# Substitutions in a nanobody against a bacterial polymerase nucleotidyl transferase domain-containing protein

Target sequence: MIRRRKADTYAALNYTGVEDAMVTRLERAEILSYLHHHRDRLLGQYSLETIGVFGSVARSSYTEDSDVDLVVRFLPGTRRIHALKSALRSELEEAFGRPVQVASEKYIKPYYRSKILSETVYV

Starting nanobody, numbered sequentially: QVQLQESGGGLVQAGGSLRLSCAASGTIFPISIMGWYRQAPGKERELVASITSGGITNYADSVKGRFTISRDNAKNTVYLQMNSLKPEDTAVYYCAVVVRTSGRYPRTYTYWGQGTQVTVSS

This is the structural model for those sequences.
Amino acid sequence: MIRRRKADTYAALNYTGVEDAMVTRLERAEILSYLHHHRDRLLGQYSLETIGVFGSVARSSYTEDSDVDLVVRFLPGTRRIHALKSALRSELEEAFGRPVQVASEKYIKPYYRSKILSETVYV
Amino acid sequence: QVQLQESGGGLVQAGGSLRLSCAASGTIFPISIMGWYRQAPGKERELVASITSGGITNYADSVKGRFTISRDNAKNTVYLQMNSLKPEDTAVYYCAVVVRTSGRYPRTYTYWGQGTQVTVSS
Repeated sequence: MIRRRKADTYAALNYTGVEDAMVTRLERAEILSYLHHHRDRLLGQYSLETIGVFGSVARSSYTEDSDVDLVVRFLPGTRRIHALKSALRSELEEAFGRPVQVASEKYIKPYYRSKILSETVYV
Repeated sequence: QVQLQESGGGLVQAGGSLRLSCAASGTIFPISIMGWYRQAPGKERELVASITSGGITNYADSVKGRFTISRDNAKNTVYLQMNSLKPEDTAVYYCAVVVRTSGRYPRTYTYWGQGTQVTVSS
């Protein structure tokens, strides 16, 4: 979930806002670097053909309170998808130190699909 | 257009072995994942085994310990060594590959072979 600060308070803390943006970019890069570095293993271990990030990480609006939103596509015929999603979420939550949401690309509701896929950064 | 050439199917008695091969051609992009699927009459196509370019494997529970997937990245070829075959392994086996494009926004595409029949008699 992307969080927005109150305008009045934010204006008074403009310097702090610049520091938050810098920290957010560093954390975003670390998240993407982890996914890139471990891509091959994640694909094999969790039976995936794609991994992408969307939401605040993809839009560079990531904050310290933001979840990490992933979208994945499982290989056709993969069994026990719910267990694989849960295991993947748990590994990444441990690695990133924050909540992770894993969405299966196949089951994204039509209303959200265009927006999510258009902003997704695939690894 | 990626083209897949499967070979190695046939008729074998229970307890026997077969080795399937599938060579992929027609792409300048790396093949991210290679795999084998199977479909028996009246059943859904199921993933049998997959292997990443770095050699990480995944197997269906029903074939663990009996089947071994491997790949030769230089030849873009994937193999399935099937040992201790059972009548329930009877199916059409399909090779599949996932190709990942290069660039800032990579895309993945899945290509399928025509299938090869494996029949295991009791």

All structures and binding outcomes described here are computational estimates, and none has been measured.

## Arginine 107 to aspartate

In the starting nanobody, the first template, Arg107 of CDR3 has no lasting contact with the target. Computed binding goes up with aspartate, and this mutant becomes the template. Asp107 finds no steady partner either, but neighbouring Pro106 now rests on target Tyr122, suggesting that the loop settles differently.

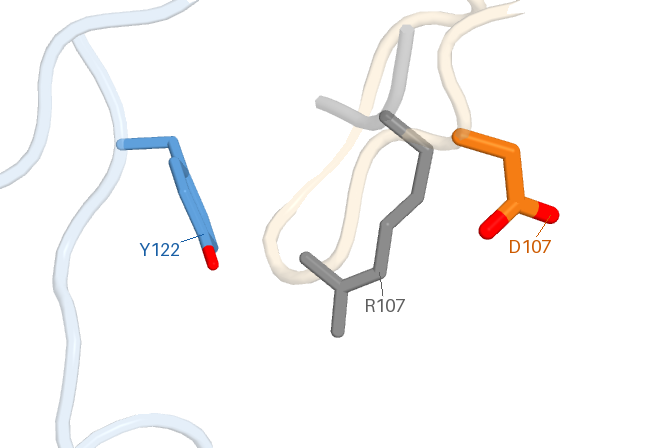
Arginine 107 to aspartate near target Tyr122, with the old side chain gray, the new one orange and the target blue. The close-ups each come from a single predicted structure, whose polar contacts are dashed; only those that persist from model to model count as bonds in the text.

## Isoleucine 28 to threonine and valine 98 to phenylalanine

Ile28 in CDR1 has no stable contact, while Val98 in CDR3 grazes target Glu49 and Leu75. The modelled interaction gets stronger, and both substitutions enter the template. Thr28 remains unengaged, whereas Phe98 lies against target Glu49, Leu75 and Pro76. The ring probably fills space over this partly nonpolar patch, although neither substitution is tested alone.

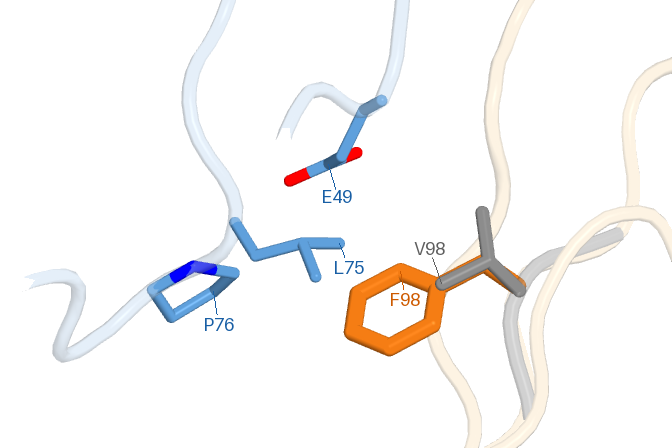
Valine 98 to phenylalanine, with target Glu49, Leu75 and Pro76.

## Threonine 57 to leucine and proline 106 to phenylalanine

Thr57 in CDR2 brushes target Gly44, and Pro106 rests on target Tyr122. This pair is expected to hurt considerably and is dropped. The new residues keep those contacts, but framework Leu47 and Asp61 part from target Leu75 and Arg80, respectively. The local contacts do not explain so large a decline.

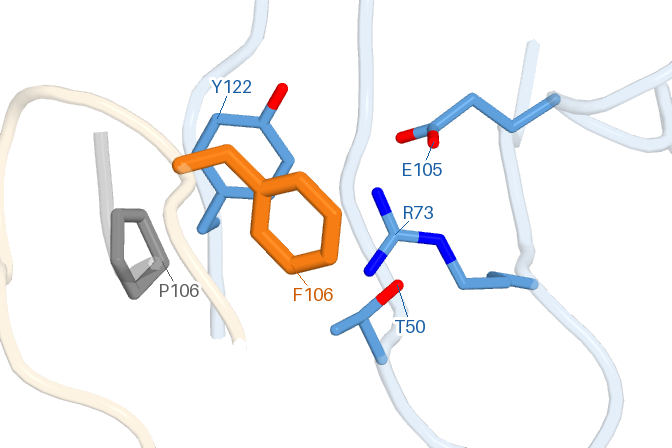
Proline 106 to phenylalanine, with target Thr50, Arg73, Glu105 and Tyr122.

## Serine 53 to alanine and glycine 54 to arginine

In CDR2, Ser53 lightly touches target Asp40, to which the Gly54 backbone hydrogen-bonds. Computed binding stays about level, so the template stands. Both new residues bond to Asp40 through their backbones, and Arg54 also leans on it. Reliance on main-chain atoms may explain this tolerance.

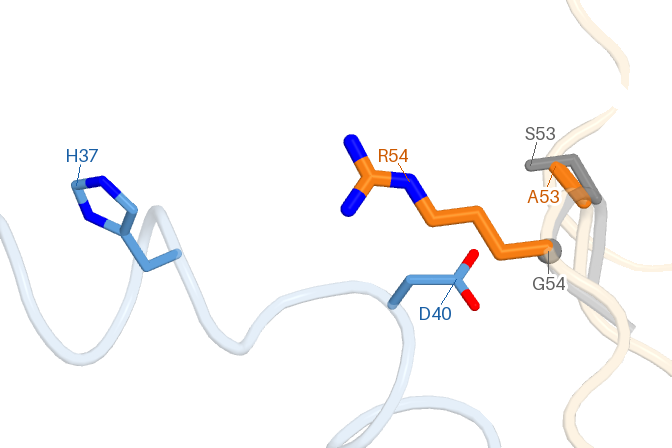
Serine 53 to alanine and glycine 54 to arginine, with target His37 and Asp40.

## Isoleucine 33 to threonine and phenylalanine 98 to threonine

Ile33 in CDR1 sits against target Leu43 and Leu75, while Phe98 covers target Glu49, Leu75 and Pro76. The modelled interaction gets much weaker, and the mutant is discarded. Thr33 retains only Leu75, and Thr98 merely skims Glu49 and Leu75. Small polar side chains probably cover this patch poorly, a loss that new contacts elsewhere do not offset.

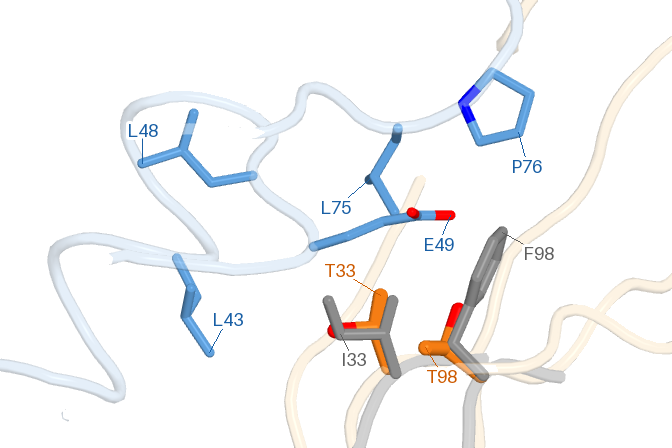
Isoleucine 33 and phenylalanine 98 to threonine, with target Leu43, Glu49, Leu75 and Pro76.

## Arginine 100 to aspartate and proline 106 to methionine

Arg100 in CDR3 hydrogen-bonds to the backbone of target Val123, despite lying near the like charge of target Arg39; Pro106 contacts target Tyr122. Computed binding goes down, and neither substitution is kept. Asp100 forms a salt bridge with Arg39 but lacks the Val123 bond, and Met106 leaves Tyr122 for a glancing contact with target Arg73. These losses may outweigh the charge pairing.

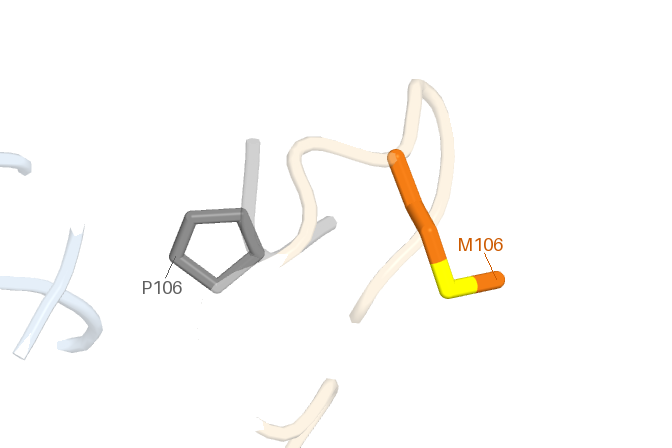
Proline 106 to methionine, with the template overlaid on the mutant's pose.

## Glycine 54 to threonine and phenylalanine 98 to glycine

The Gly54 backbone bonds to target Asp40, and Phe98 spans target Glu49, Leu75 and Pro76. Computed binding falls sharply, leaving the template unchanged. The mutant cannot be placed reliably on the target. Removing the ring is a plausible cause, since position 54 has tolerated arginine, but the effects are not separated.

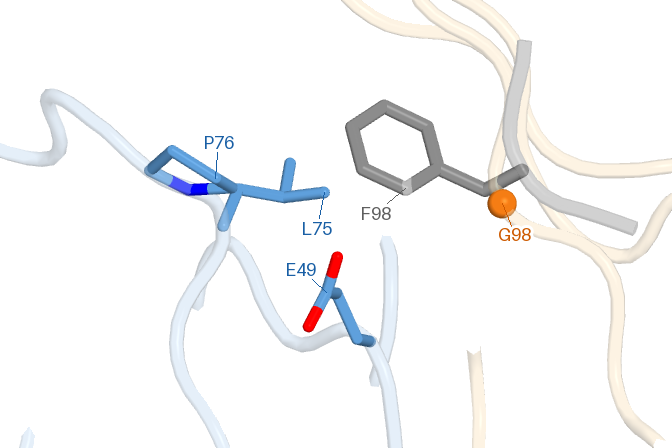
Phenylalanine 98 to glycine, with target Glu49, Leu75 and Pro76.

## Threonine 52 to aspartate and isoleucine 56 to phenylalanine

In CDR2, Thr52 hydrogen-bonds to target Asp40 and nestles against it and Leu43, while Ile56 contacts target Asp40 and Gly44. The substitutions are expected to hurt greatly and are set aside. No dependable binding arrangement emerges. Repulsion between Asp52 and the target's Asp40 could contribute, as could the bulk of Phe56.

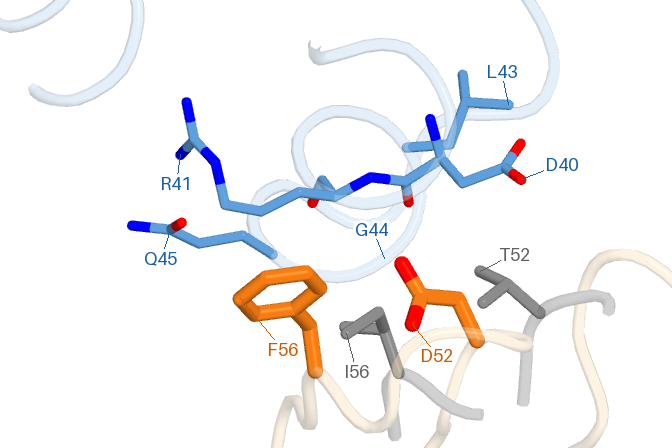
Threonine 52 to aspartate and isoleucine 56 to phenylalanine, with target Asp40, Arg41, Leu43 and Gly44.

## Isoleucine 33 to leucine and arginine 100 to lysine

Ile33 meets target Leu43 and Leu75, and Arg100 bonds to target Val123. The modelled interaction becomes far weaker, so the template is retained. The mutant's position on the target is uncertain. Because hydrophobicity and charge are conserved, side-chain shape or hydrogen-bond geometry may matter at one or both sites.

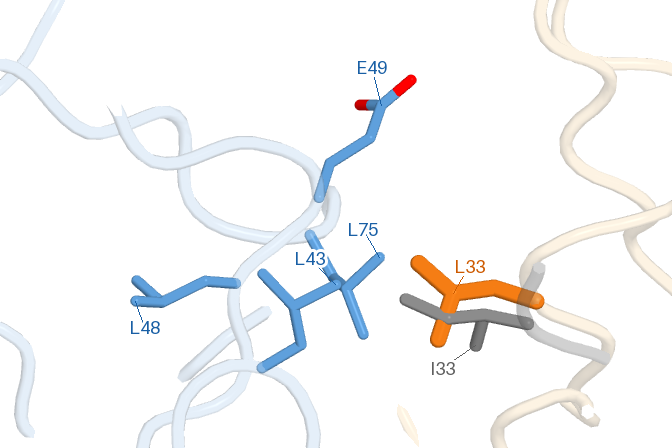
Isoleucine 33 to leucine, with target Leu43, Leu48, Glu49 and Leu75.

## Isoleucine 33 to leucine and isoleucine 56 to phenylalanine

Ile33 lies on target Leu43 and Leu75, and Ile56 on target Asp40 and Gly44. This mutant lowers computed binding and is not adopted. Leu33 only brushes target Leu43, Leu48, Glu49 and Leu75, while Phe56 contacts target Asp40 and Arg41. Leucine's different branching appears to loosen the fit, though Phe56 may share responsibility.

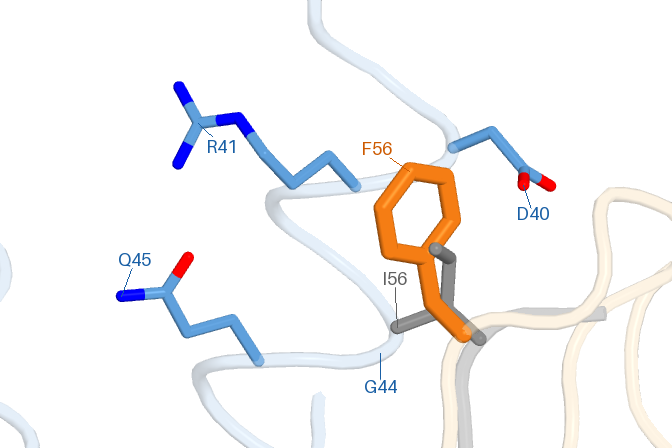
Isoleucine 56 to phenylalanine, with target Asp40, Arg41, Gly44 and Gln45.

## Threonine 52 to asparagine and threonine 108 to tyrosine

Thr52 engages target Asp40 and Leu43, and Thr108 in CDR3 rests against target Glu49. Computed binding drops steeply, and the template stays. Without a trustworthy model of the complex, new contacts cannot be assigned. Either larger side chain might crowd a site that accommodates threonine.

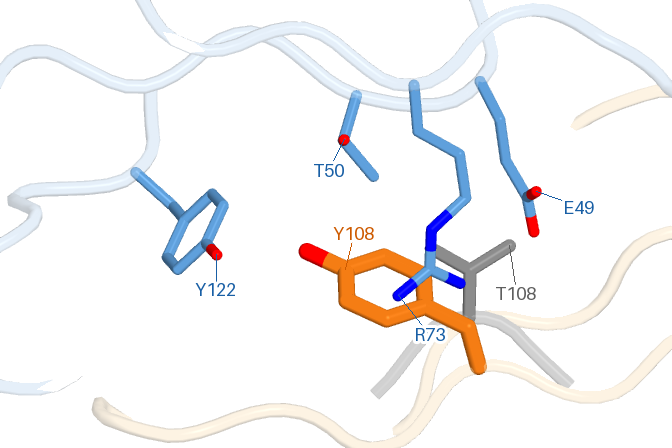
Threonine 108 to tyrosine, with target Glu49, Thr50, Arg73 and Tyr122.

## Isoleucine 56 to leucine

Ile56 lies along a target helix at Asp40 and Gly44. With leucine the modelled interaction gets weaker, so isoleucine remains. Leu56 contacts target Arg41 and Gly44, and framework Leu47 loses target Leu75. New CDR2 hydrogen bonds and a salt bridge from Asp107 to target Arg73 do not compensate, suggesting that isoleucine's shape suits this helix better.

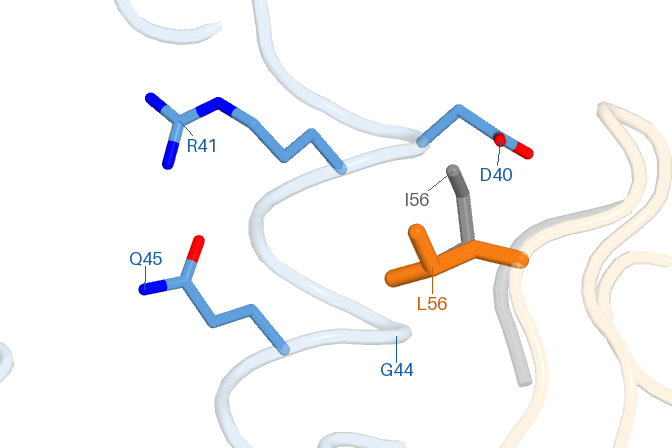
Isoleucine 56 to leucine, with target Asp40, Arg41, Gly44 and Gln45.

## Serine 32 to phenylalanine and isoleucine 56 to arginine

Ser32 in CDR1 just reaches target Arg39 and Leu43, while Ile56 contacts target Asp40 and Gly44. Together the substitutions are expected to hurt severely, and both are dropped. No reliable complex is predicted. Phe32 may be too bulky, or Arg56 may be repelled by target Arg41.

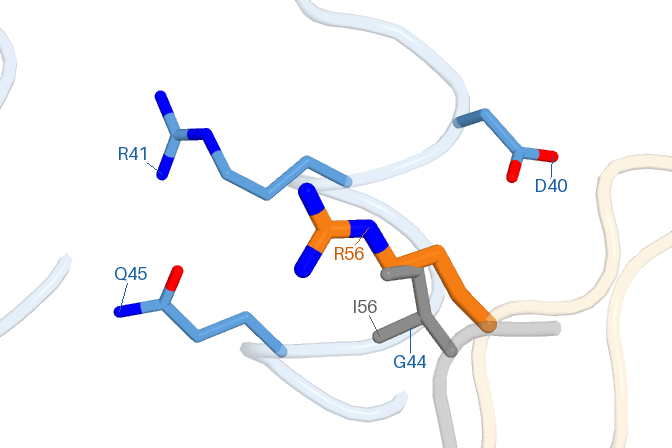
Isoleucine 56 to arginine, with target Asp40, Arg41, Gly44 and Gln45.

## Serine 102 to threonine

Ser102 in CDR3 has no persistent partner on the target. Computed binding is essentially unchanged, and the template keeps serine. Thr102 is equally unengaged, so its extra methyl group presumably has little to act on.

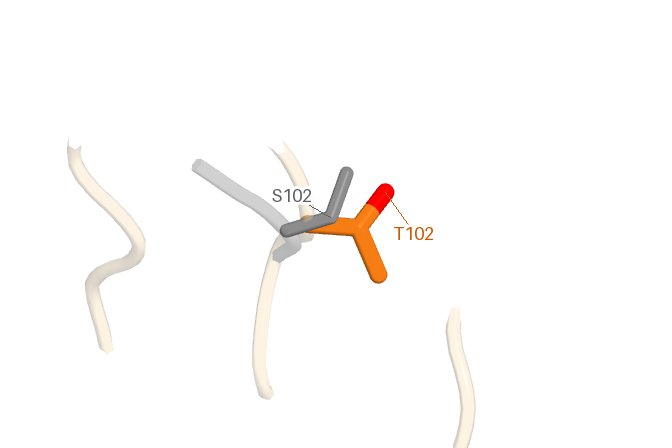
Serine 102 to threonine, with no target residue close enough to draw.

## Serine 32 to aspartate and proline 106 to valine

Ser32 grazes target Arg39 and Leu43, and Pro106 sits on target Tyr122. The modelled interaction holds roughly steady, and the template is not replaced. Asp32 forms a salt bridge with Arg39, and Val106 keeps the Tyr122 contact. Any gain may be cancelled as binder Asp61 and Thr108 lose target Arg80 and Glu49, respectively.

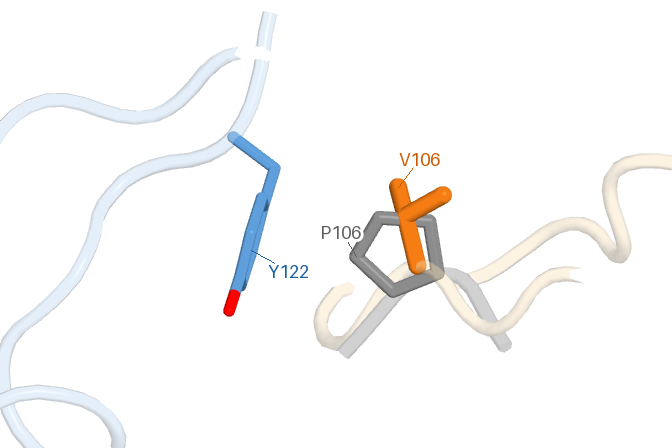
Proline 106 to valine, with target Tyr122.

## Isoleucine 33 to leucine and arginine 100 to asparagine

Ile33 fits against target Leu43 and Leu75, while Arg100 reaches the backbone of target Val123. Computed binding goes down markedly, and the mutant is discarded. Its placement is unresolved. Looser packing by leucine and the shorter reach of asparagine could both contribute.

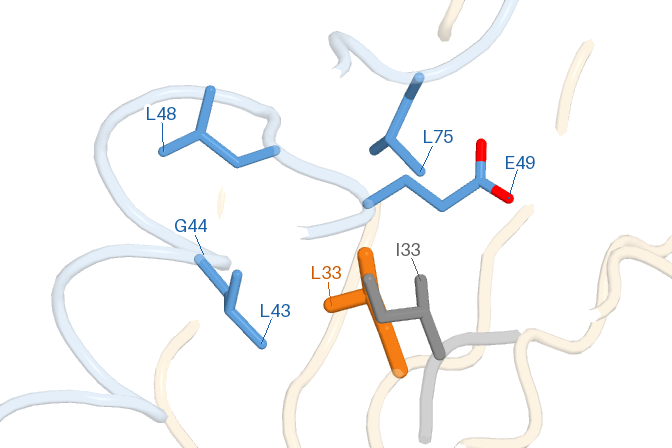
Isoleucine 33 to leucine, with target Leu43, Gly44, Leu48, Glu49 and Leu75.

## Threonine 101 to serine and tyrosine 109 to glutamate

Neither Thr101 nor Tyr109, both in CDR3, touches the target consistently. The pair is expected to help and joins the template. The new residues also lack steady contacts, but binder Ser32 gains a hydrogen bond to target Arg39, and Ser53 bonds to target Asp40 through backbone and side chain. Some contacts lapse, including the bridge from Asp61 to target Arg80. The benefit seems indirect and cannot be assigned to either substitution.

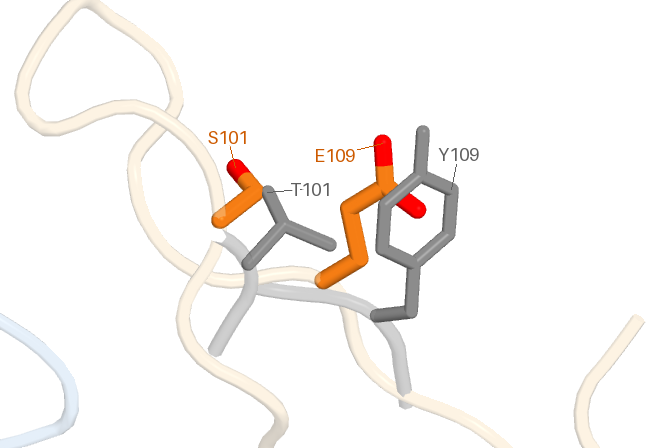
Threonine 101 to serine and tyrosine 109 to glutamate, with no target residue close enough to draw.

## The final design and what the predictions favor

The best design combines isoleucine 28 to threonine, valine 98 to phenylalanine, threonine 101 to serine, arginine 107 to aspartate and tyrosine 109 to glutamate. Its computed binding is far above that of the starting nanobody, and its interface is confidently predicted.

Final sequence: QVQLQESGGGLVQAGGSLRLSCAASGTTFPISIMGWYRQAPGKERELVASITSGGITNYADSVKGRFTISRDNAKNTVYLQMNSLKPEDTAVYYCAVFVRSSGRYPDTETYWGQGTQVTVSS

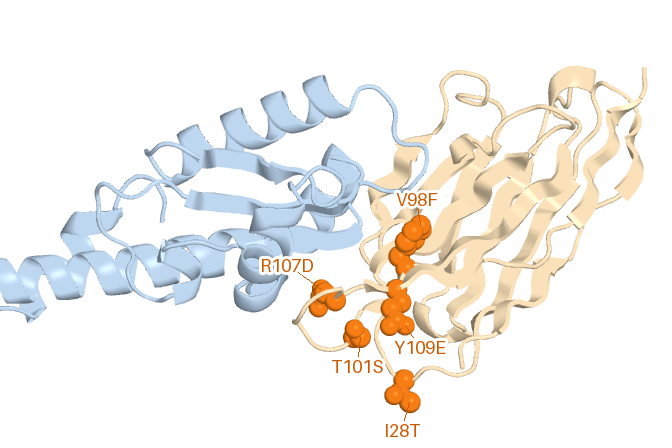
The final complex, with the target pale blue, the binder pale orange and substituted side chains as orange spheres.

The predictions favor close nonpolar packing: Ile33 on target Leu43 and Leu75, an aromatic ring at binder position 98 over target Glu49, Leu75 and Pro76, and Ile56 against the helix at target Gly44. Around these, they favor compact hydrogen-bonding Thr52 and the backbone of binder residues 53 and 54 at target Asp40, with Arg100 reaching target Val123. In CDR3, aspartate is preferred to arginine at 107, and in the final model Asp107 and binder Tyr105 both rest on target Tyr122.

The models disfavor shrinking binder residue 98 or replacing Ile33, Thr52, Ile56 or Arg100, even with similar residues, although only Ile56 is tested alone. A new salt bridge is not enough to raise computed binding in any mutant that gains one. The predicted gains come instead from mutants that leave these anchors intact and alter positions with little or no prior target contact.